Client: The target is a small secreted protein from leotiomyceta: MRFFTTTVAIMAGLSASGSAFVIHTYSDEKCEKAVQKDVNIWDSSCADWIDGFKSFKIKTWGGKHQKAYFFAQGGCSSLPGAIDSGYVDSSTHDYKLGECNSYGDTSVNAVNSLAG

The starting antibody Fv is: VH: DVQLQESGPSLVKPSQTLSLTCSVTGDSKPGLPISWIRKFPGNRLEYMGYVVSDDYKYYNPSLKSRISITRDTSKNQYYLDLNSVTTEDTATYYCANLNLDYWGQGTLVTVSA VL: DIVLTQSPATLSVTPGNSVSLSCRASQSVGTVFHWYQQKSHESPRLLIKYATTLESGIPSRFRGRGRGTRFRLSINSVETEDFGMYFCQQSYSDPPTFGGGTKLEIK

Predicted structure:
Amino acid sequence: MRFFTTTVAIMAGLSASGSAFVIHTYSDEKCEKAVQKDVNIWDSSCADWIDGFKSFKIKTWGGKHQKAYFFAQGGCSSLPGAIDSGYVDSSTHDYKLGECNSYGDTSVNAVNSLAG
Amino acid sequence: DVQLQESGPSLVKPSQTLSLTCSVTGDSKPGLPISWIRKFPGNRLEYMGYVVSDDYKYYNPSLKSRISITRDTSKNQYYLDLNSVTTEDTATYYCANLNLDYWGQGTLVTVSA
Amino acid sequence: DIVLTQSPATLSVTPGNSVSLSCRASQSVGTVFHWYQQKSHESPRLLIKYATTLESGIPSRFRGRGRGTRFRLSINSVETEDFGMYFCQQSYSDPPTFGGGTKLEIK
Repeated sequence: MRFFTTTVAIMAGLSASGSAFVIHTYSDEKCEKAVQKDVNIWDSSCADWIDGFKSFKIKTWGGKHQKAYFFAQGGCSSLPGAIDSGYVDSSTHDYKLGECNSYGDTSVNAVNSLAG
Repeated sequence: DVQLQESGPSLVKPSQTLSLTCSVTGDSKPGLPISWIRKFPGNRLEYMGYVVSDDYKYYNPSLKSRISITRDTSKNQYYLDLNSVTTEDTATYYCANLNLDYWGQGTLVTVSA
Repeated sequence: DIVLTQSPATLSVTPGNSVSLSCRASQSVGTVFHWYQQKSHESPRLLIKYATTLESGIPSRFRGRGRGTRFRLSINSVETEDFGMYFCQQSYSDPPTFGGGTKLEIK
């Protein structure tokens, strides 16, 4: 059983990897109604939200070849079930810092980050 | 465009190891996660497992400890090994990307004495 | 494992008519549910992802709906190229699983 809270922005002393990327989350589709700022998504972890968010911006890149997996349901129970995935490092072009990302009316309720 | 191609023997004897290769070509990025799926006679599909990295893999419990999925990122190739095969392992084997958006052409493997 | 049960097993239709295929999950899969088409001697082709989202390049006569445990695929005005096997699939929980398929054939 895995427990993840609405907020995972804890942490200096915990990291097995030290690779994290940072997002801002929003309750609307256009990144206008902020919910949480400076959310760390740690390597080899599943961040989980009860209510989720409808849009997000990447604030800080993760490590080289770090890849994010975004889920419509809580938990990261099946990586094939991610609604989107992409590299969250500065050397690719899967995302741009500060740009709004959304999956339409679909909320993101979990995010996983893994080194590739 | 990314393309996947399965290769390997079409006939394997019972009790041997079935070994297949998935070759990835086209516009690839480092370490594309790969899934393996098989289709039995009679149209039943079974998800076999995936590899995301050398340290992050998943195997379907139905295959118990018979399955191994590995990769060689320098060759952009992925390998499926299935040990101790029986005639019940006769199927068409596919590789696909992690979330099953696009699939290889498949390769039929027959297990027969 | 989450069992997906497709019905009917076979569906005979005259081109131009509309059909609806059903898939039932043994427990909720939310919307992490997909539909594939497979024609003879071809690989599966993704049609609908996340219950309702049409994959790029798939004709708009295909429509998915449902959430939780009950899902349907509709094909409005079936064309001759639509005949073949249709599979539902869930990736809500590992292992991903597939339904047993529905064969769509010419009447």

Consultant: Every structure and binding outcome here is computed, not measured.

Client: Can you tell me whether heavy Val52→Leu, numbering sequentially along each chain, improves affinity for the target?

Consultant: No, predicted affinity drops sharply. Heavy Val52, in CDR-H2, rests against target Leu114, and with leucine there is no reliable bound arrangement. Both are hydrophobic, so the longer, differently branched side chain may simply not fit. Valine stays.

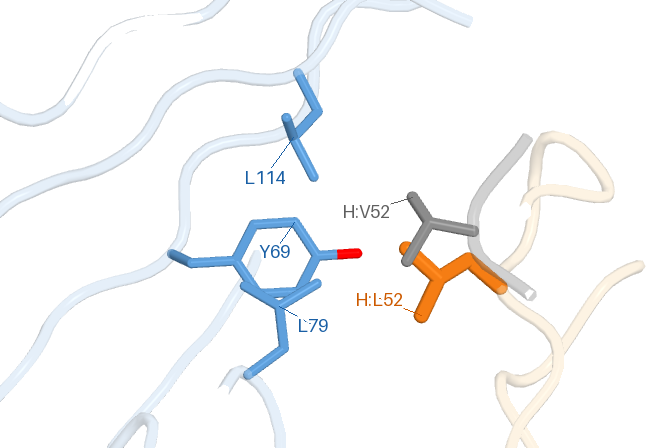
Heavy Val52→Leu, with the old side chain gray, the new one orange, and target Tyr69, Leu79 and Leu114 blue. Here and below, any dashes link polar atoms that lie close in one sampled model; only those that persist from model to model count as bonds in the text.

Client: Briefly: light Tyr92→Glu and binding?

Consultant: No predicted effect. This CDR-L3 position loses its contact with target Gln73 but keeps its backbone hydrogen bond to target Ser77, which needs no ring. Heavy Lys29 also gains contact with target Thr92. Ties are not carried forward, so the start remains the running best.

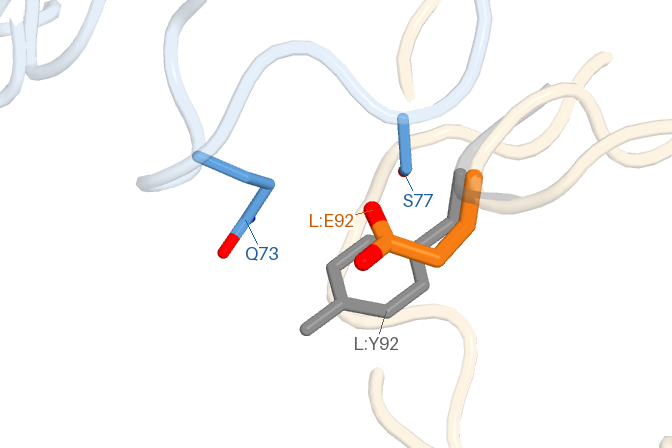
Light Tyr92→Glu beside target Gln73 and Ser77.

Client: Does the heavy Asn99→Asp variant bind more tightly than the running best?

Consultant: No, about as tightly, by prediction. The CDR-H3 asparagine lies against target Pro80, whereas aspartate only grazes target Leu79, Pro80 and Ala82. The original contact apparently contributes little.

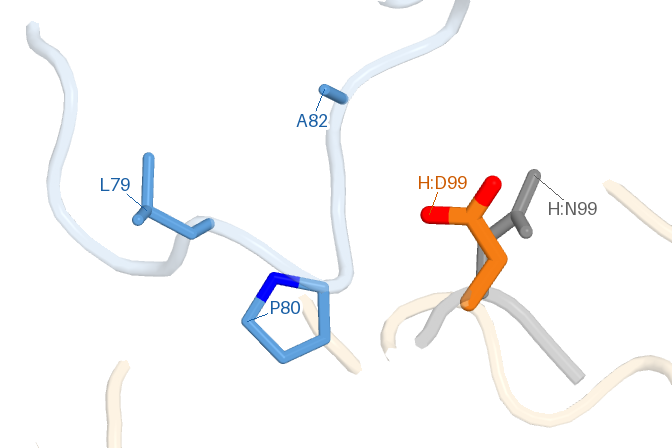
Heavy Asn99→Asp with target Leu79, Pro80 and Ala82.

Client: Does binding get worse or better with heavy Pro30→Arg?

Consultant: Most likely neither, the predictions say. The CDR-H1 proline touches target His65 and makes a backbone hydrogen bond to target Tyr87. Arginine instead lies along target Tyr87 and Thr92 and forms a salt bridge with target Asp94. The binder shifts: light Val32 reaches target Gln73, but heavy Lys29 leaves target Tyr87 and heavy Leu98 leaves target Tyr69. Gains and losses plausibly cancel.

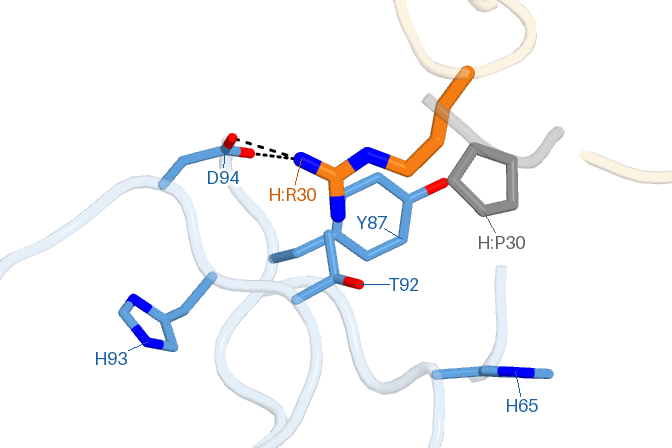
Heavy Pro30→Arg among target His65, Tyr87, Thr92 and Asp94.

Client: If light Val32→Ile were made, would you call the result a stronger or weaker binder?

Consultant: Neither; it is modelled as comparable. Both beta-branched side chains sit against target Gly81 from CDR-L1. Light Tyr50 loses its hydrogen bond to that glycine's backbone, at no evident cost.

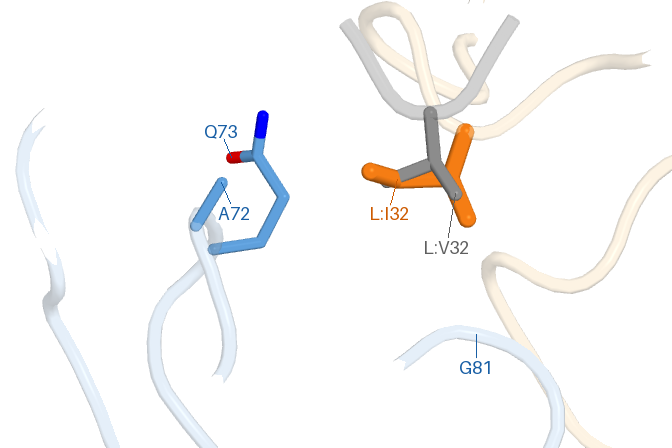
Light Val32→Ile near target Ala72, Gln73 and Gly81.

Client: Does light Asp94→Ser improve affinity?

Consultant: No, computed affinity is steady. The CDR-L3 aspartate touches and hydrogen-bonds to target Ser78, while the shorter serine scarcely reaches target Ser77 or Ser78. Light Tyr92 also loses its backbone bond to target Ser77. These polar contacts seem dispensable, perhaps because water can replace them.

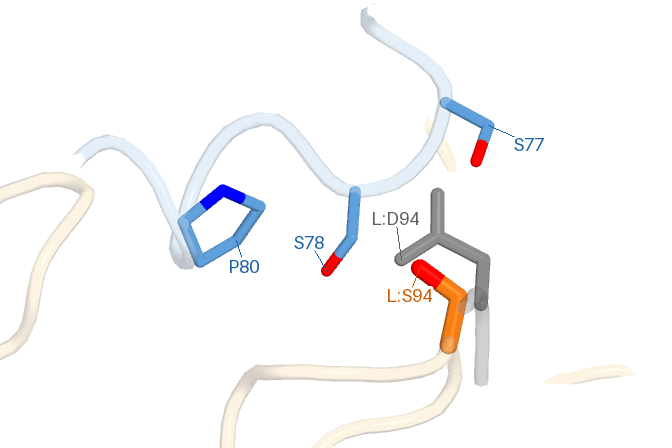
Light Asp94→Ser with target Ser77, Ser78 and Pro80.

Client: Briefly: heavy Pro33→Ala and binding?

Consultant: It improves predicted binding, and becomes the running best. This CDR-H1 proline only brushes target Lys67 and Tyr69, and alanine has no lasting target contact. The gains are nearby: heavy Lys29 settles against target Asp94, and heavy Gly31 makes a backbone hydrogen bond to target Tyr87. Removing proline's rigid ring may let the loop seat better.

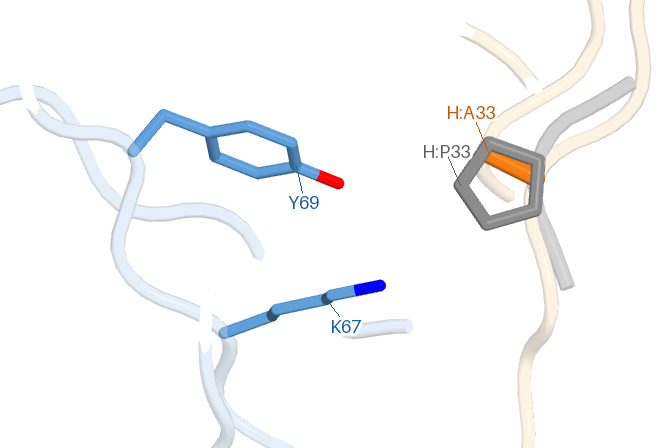
Heavy Pro33→Ala near target Lys67 and Tyr69.

Client: Does the heavy Lys29→Glu variant bind more tightly than that running best?

Consultant: No, less tightly, by prediction. The CDR-H1 lysine contacts target Tyr87 and Asp94, forming a salt bridge with the latter. Glutamate keeps only the tyrosine contact. Losing a charge pair without a replacement probably explains the drop, and the change is set aside.

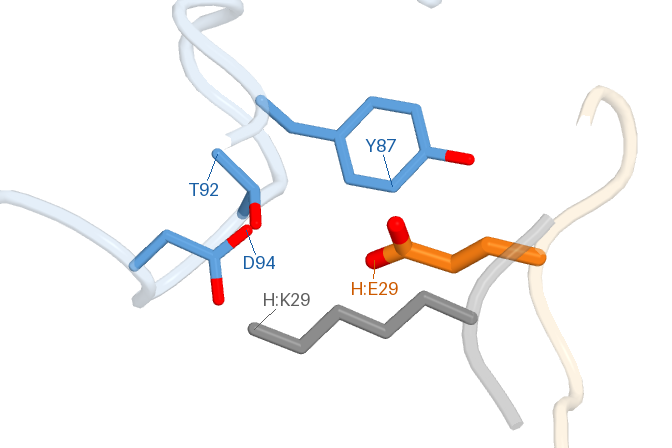
Heavy Lys29→Glu with target Tyr87, Thr92 and Asp94.

Client: Is binding worse or better with heavy Leu98→Lys?

Consultant: Far worse, the predictions indicate. This CDR-H3 leucine nestles against target Tyr69, Leu79 and Pro80, and with lysine no credible complex emerges. Burying a charge against that hydrophobic patch is probably too costly. Leucine stays.

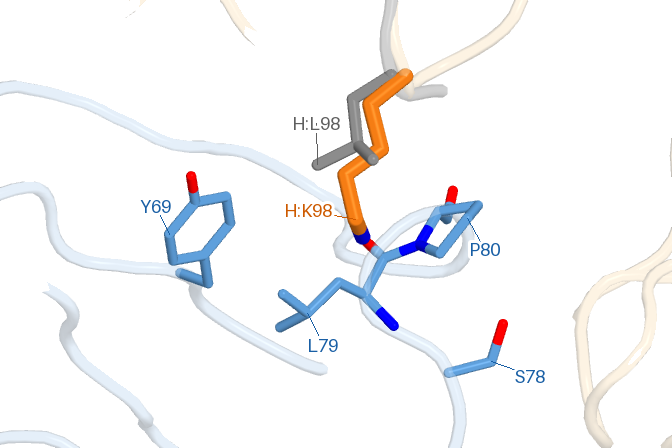
Heavy Leu98→Lys laid onto the earlier design's pose, with target Tyr69, Ser78, Leu79 and Pro80.

Client: Would light Asp94→Glu make a stronger or weaker binder?

Consultant: Neither; expected binding is comparable. Glutamate still touches target Ser78, but hydrogen-bonds to the backbone of target Leu79 instead, and light Tyr92 loses its backbone bond to target Ser77. As with serine, the exact bonding pattern seems unimportant.

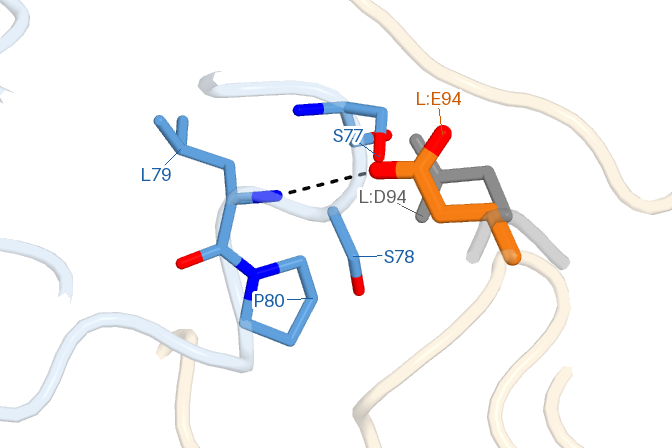
Light Asp94→Glu beside target Ser77, Ser78, Leu79 and Pro80.

Client: Can you tell me whether light Ser93→Arg improves affinity?

Consultant: No, predicted affinity holds steady. Either residue at this CDR-L3 position merely skims target Ser77 and Ser78, so the added charge finds no partner. Heavy Val52 loses contact with target Leu114, without an apparent penalty.

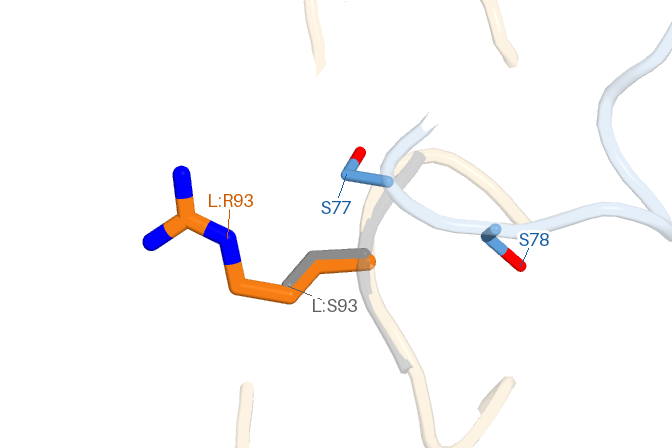
Light Ser93→Arg near target Ser77 and Ser78.

Client: In short: heavy Ser53→Asn and binding?

Consultant: It improves modelled binding. The CDR-H2 serine rests on target Gly116, whereas asparagine hydrogen-bonds to the backbone of target Ala115, and heavy Tyr56 gains a hydrogen bond to target Asn112. Heavy Lys29 loses its close packing with target Asp94, and heavy Gly31 its bond to target Tyr87. The longer amide may anchor CDR-H2 well enough to outweigh that. It joins heavy Ala33 in the running best.

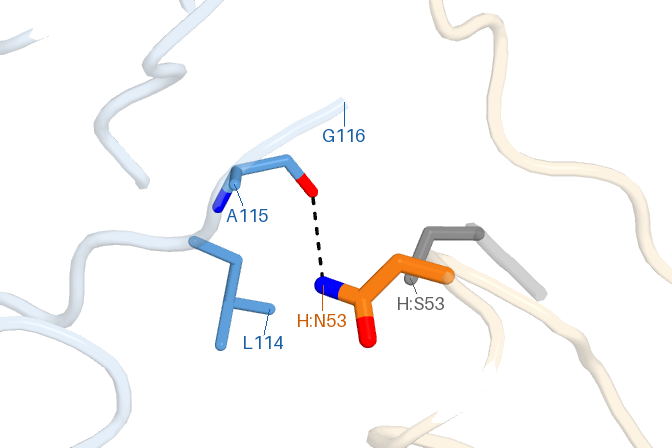
Heavy Ser53→Asn with target Leu114, Ala115 and Gly116.

Client: Does the heavy Gly31→Ser variant bind more tightly than the running best?

Consultant: No, it is predicted to bind about as tightly. The CDR-H1 glycine hardly meets target Tyr87 and Gly116. Serine restores the backbone hydrogen bond to that tyrosine, but this bond alone seems insufficient to help.

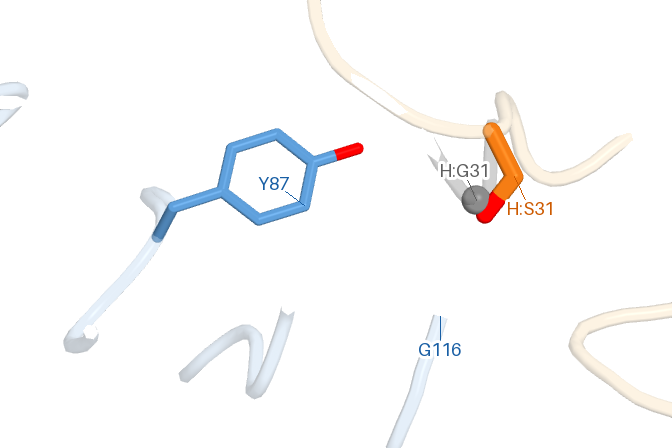
Heavy Gly31→Ser beside target Tyr87 and Gly116.

Client: Does binding get worse or better with heavy Tyr50→Phe?

Consultant: Most likely neither, as computed. Both rings cover target Leu79 and Pro80 from CDR-H2, suggesting that the hydroxyl adds little against this nonpolar surface.

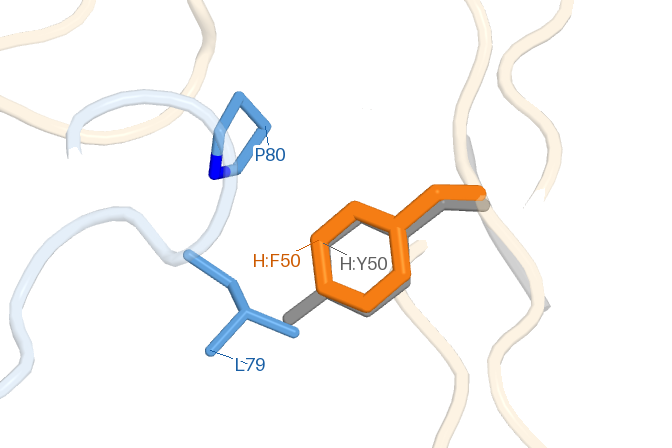
Heavy Tyr50→Phe with target Leu79 and Pro80.

Client: With heavy Pro30→Val, would you call the binder stronger or weaker?

Consultant: Weaker, by prediction, so proline stays. Valine touches target His65 and Tyr87 but lacks proline's backbone hydrogen bond to the tyrosine. Arginine also lacks it yet ties, perhaps because its salt bridge offers compensation that valine cannot.

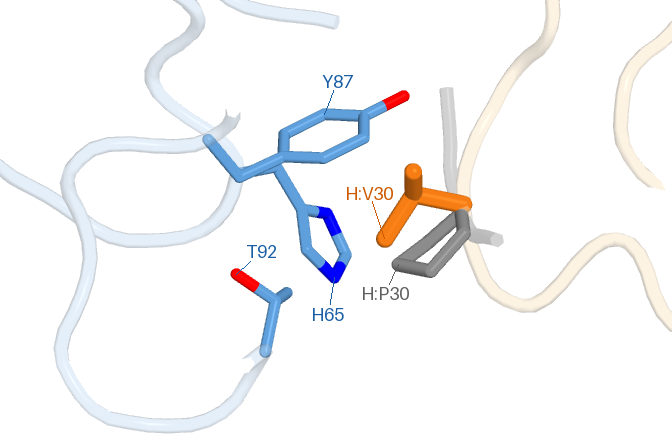
Heavy Pro30→Val among target His65, Tyr87 and Thr92.

Client: Does light Val32→Leu improve affinity?

Consultant: No, expected affinity drops, so valine stays. Valine sits against target Gly81, while leucine only grazes target Gly81 and Ile83, and light Tyr92 loses its backbone bond to target Ser77. Since isoleucine is tolerated, branching close to the backbone may be what fits here.

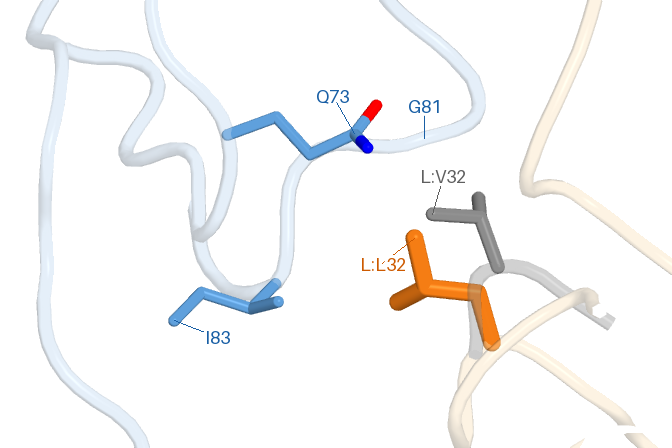
Light Val32→Leu near target Gln73, Gly81 and Ile83.

Client: Briefly: heavy Lys29→Glu, on the present running best, and binding?

Consultant: It improves predicted binding, and is kept. Here lysine contacts target Tyr87 and Thr92 and pairs with target Asp94. Glutamate forms a salt bridge with target Lys67 instead, and both touches and hydrogen-bonds to target Tyr87. Heavy Pro30 gains packing against that tyrosine, and light Tyr92 a backbone hydrogen bond to target Gln73.

The only sequence difference from the earlier glutamate variant is heavy Asn53. It may seat the heavy chain so that glutamate can reach a new partner.

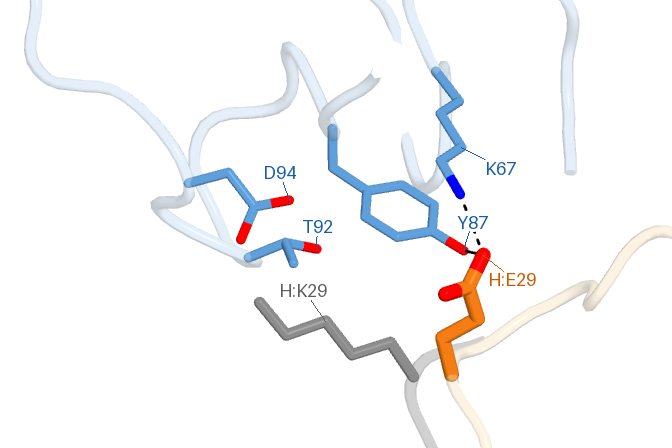
Heavy Lys29→Glu with target Lys67, Tyr87, Thr92 and Asp94.

Client: Which design is best overall?

Consultant: Heavy Lys29→Glu + Pro33→Ala + Ser53→Asn, with the light chain unchanged. It is predicted to bind far better than the start, with moderate confidence in the modelled interface. Its sequence is: VH: DVQLQESGPSLVKPSQTLSLTCSVTGDSEPGLAISWIRKFPGNRLEYMGYVVNDDYKYYNPSLKSRISITRDTSKNQYYLDLNSVTTEDTATYYCANLNLDYWGQGTLVTVSA VL: DIVLTQSPATLSVTPGNSVSLSCRASQSVGTVFHWYQQKSHESPRLLIKYATTLESGIPSRFRGRGRGTRFRLSINSVETEDFGMYFCQQSYSDPPTFGGGTKLEIK

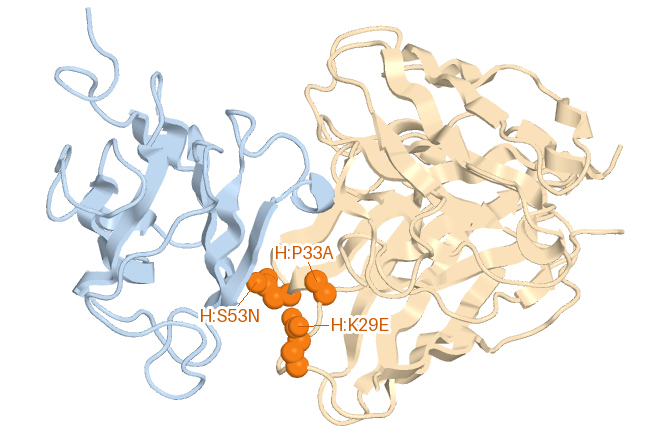
The whole final complex, with the target pale blue, the binder pale orange and side chains that differ from the start as orange spheres.

Client: What does this target want from a binder?

Consultant: The predictions favor nonpolar cover for target Tyr69, Leu79 and Pro80, from leucine at heavy 98 and an aromatic ring at heavy 50. They favor compact valine at heavy 52, against target Leu114, and a beta-branched residue at light 32, against target Gly81.

Around that patch, they favor well-placed polar groups. Heavy Asn53 and framework Arg71 bond to the backbone of target Ala115 and Gly116 respectively, and heavy Tyr56 to target Asn112. In CDR-H1, they favor alanine at 33, proline at 30 beside target His65 and Tyr87, and, with heavy Asn53 present, glutamate at 29 facing target Lys67. Light Tyr50 meets target Ala82 and Ile83, while light Ser91, Tyr92 and Asp94 line the target's Ser77 and Ser78 loop, although light 92 to 94 tolerate the changes tried.

They disfavor lysine at heavy 98, leucine at heavy 52 or light 32, valine at heavy 30, and giving up the salt bridge at heavy 29 without another to replace it.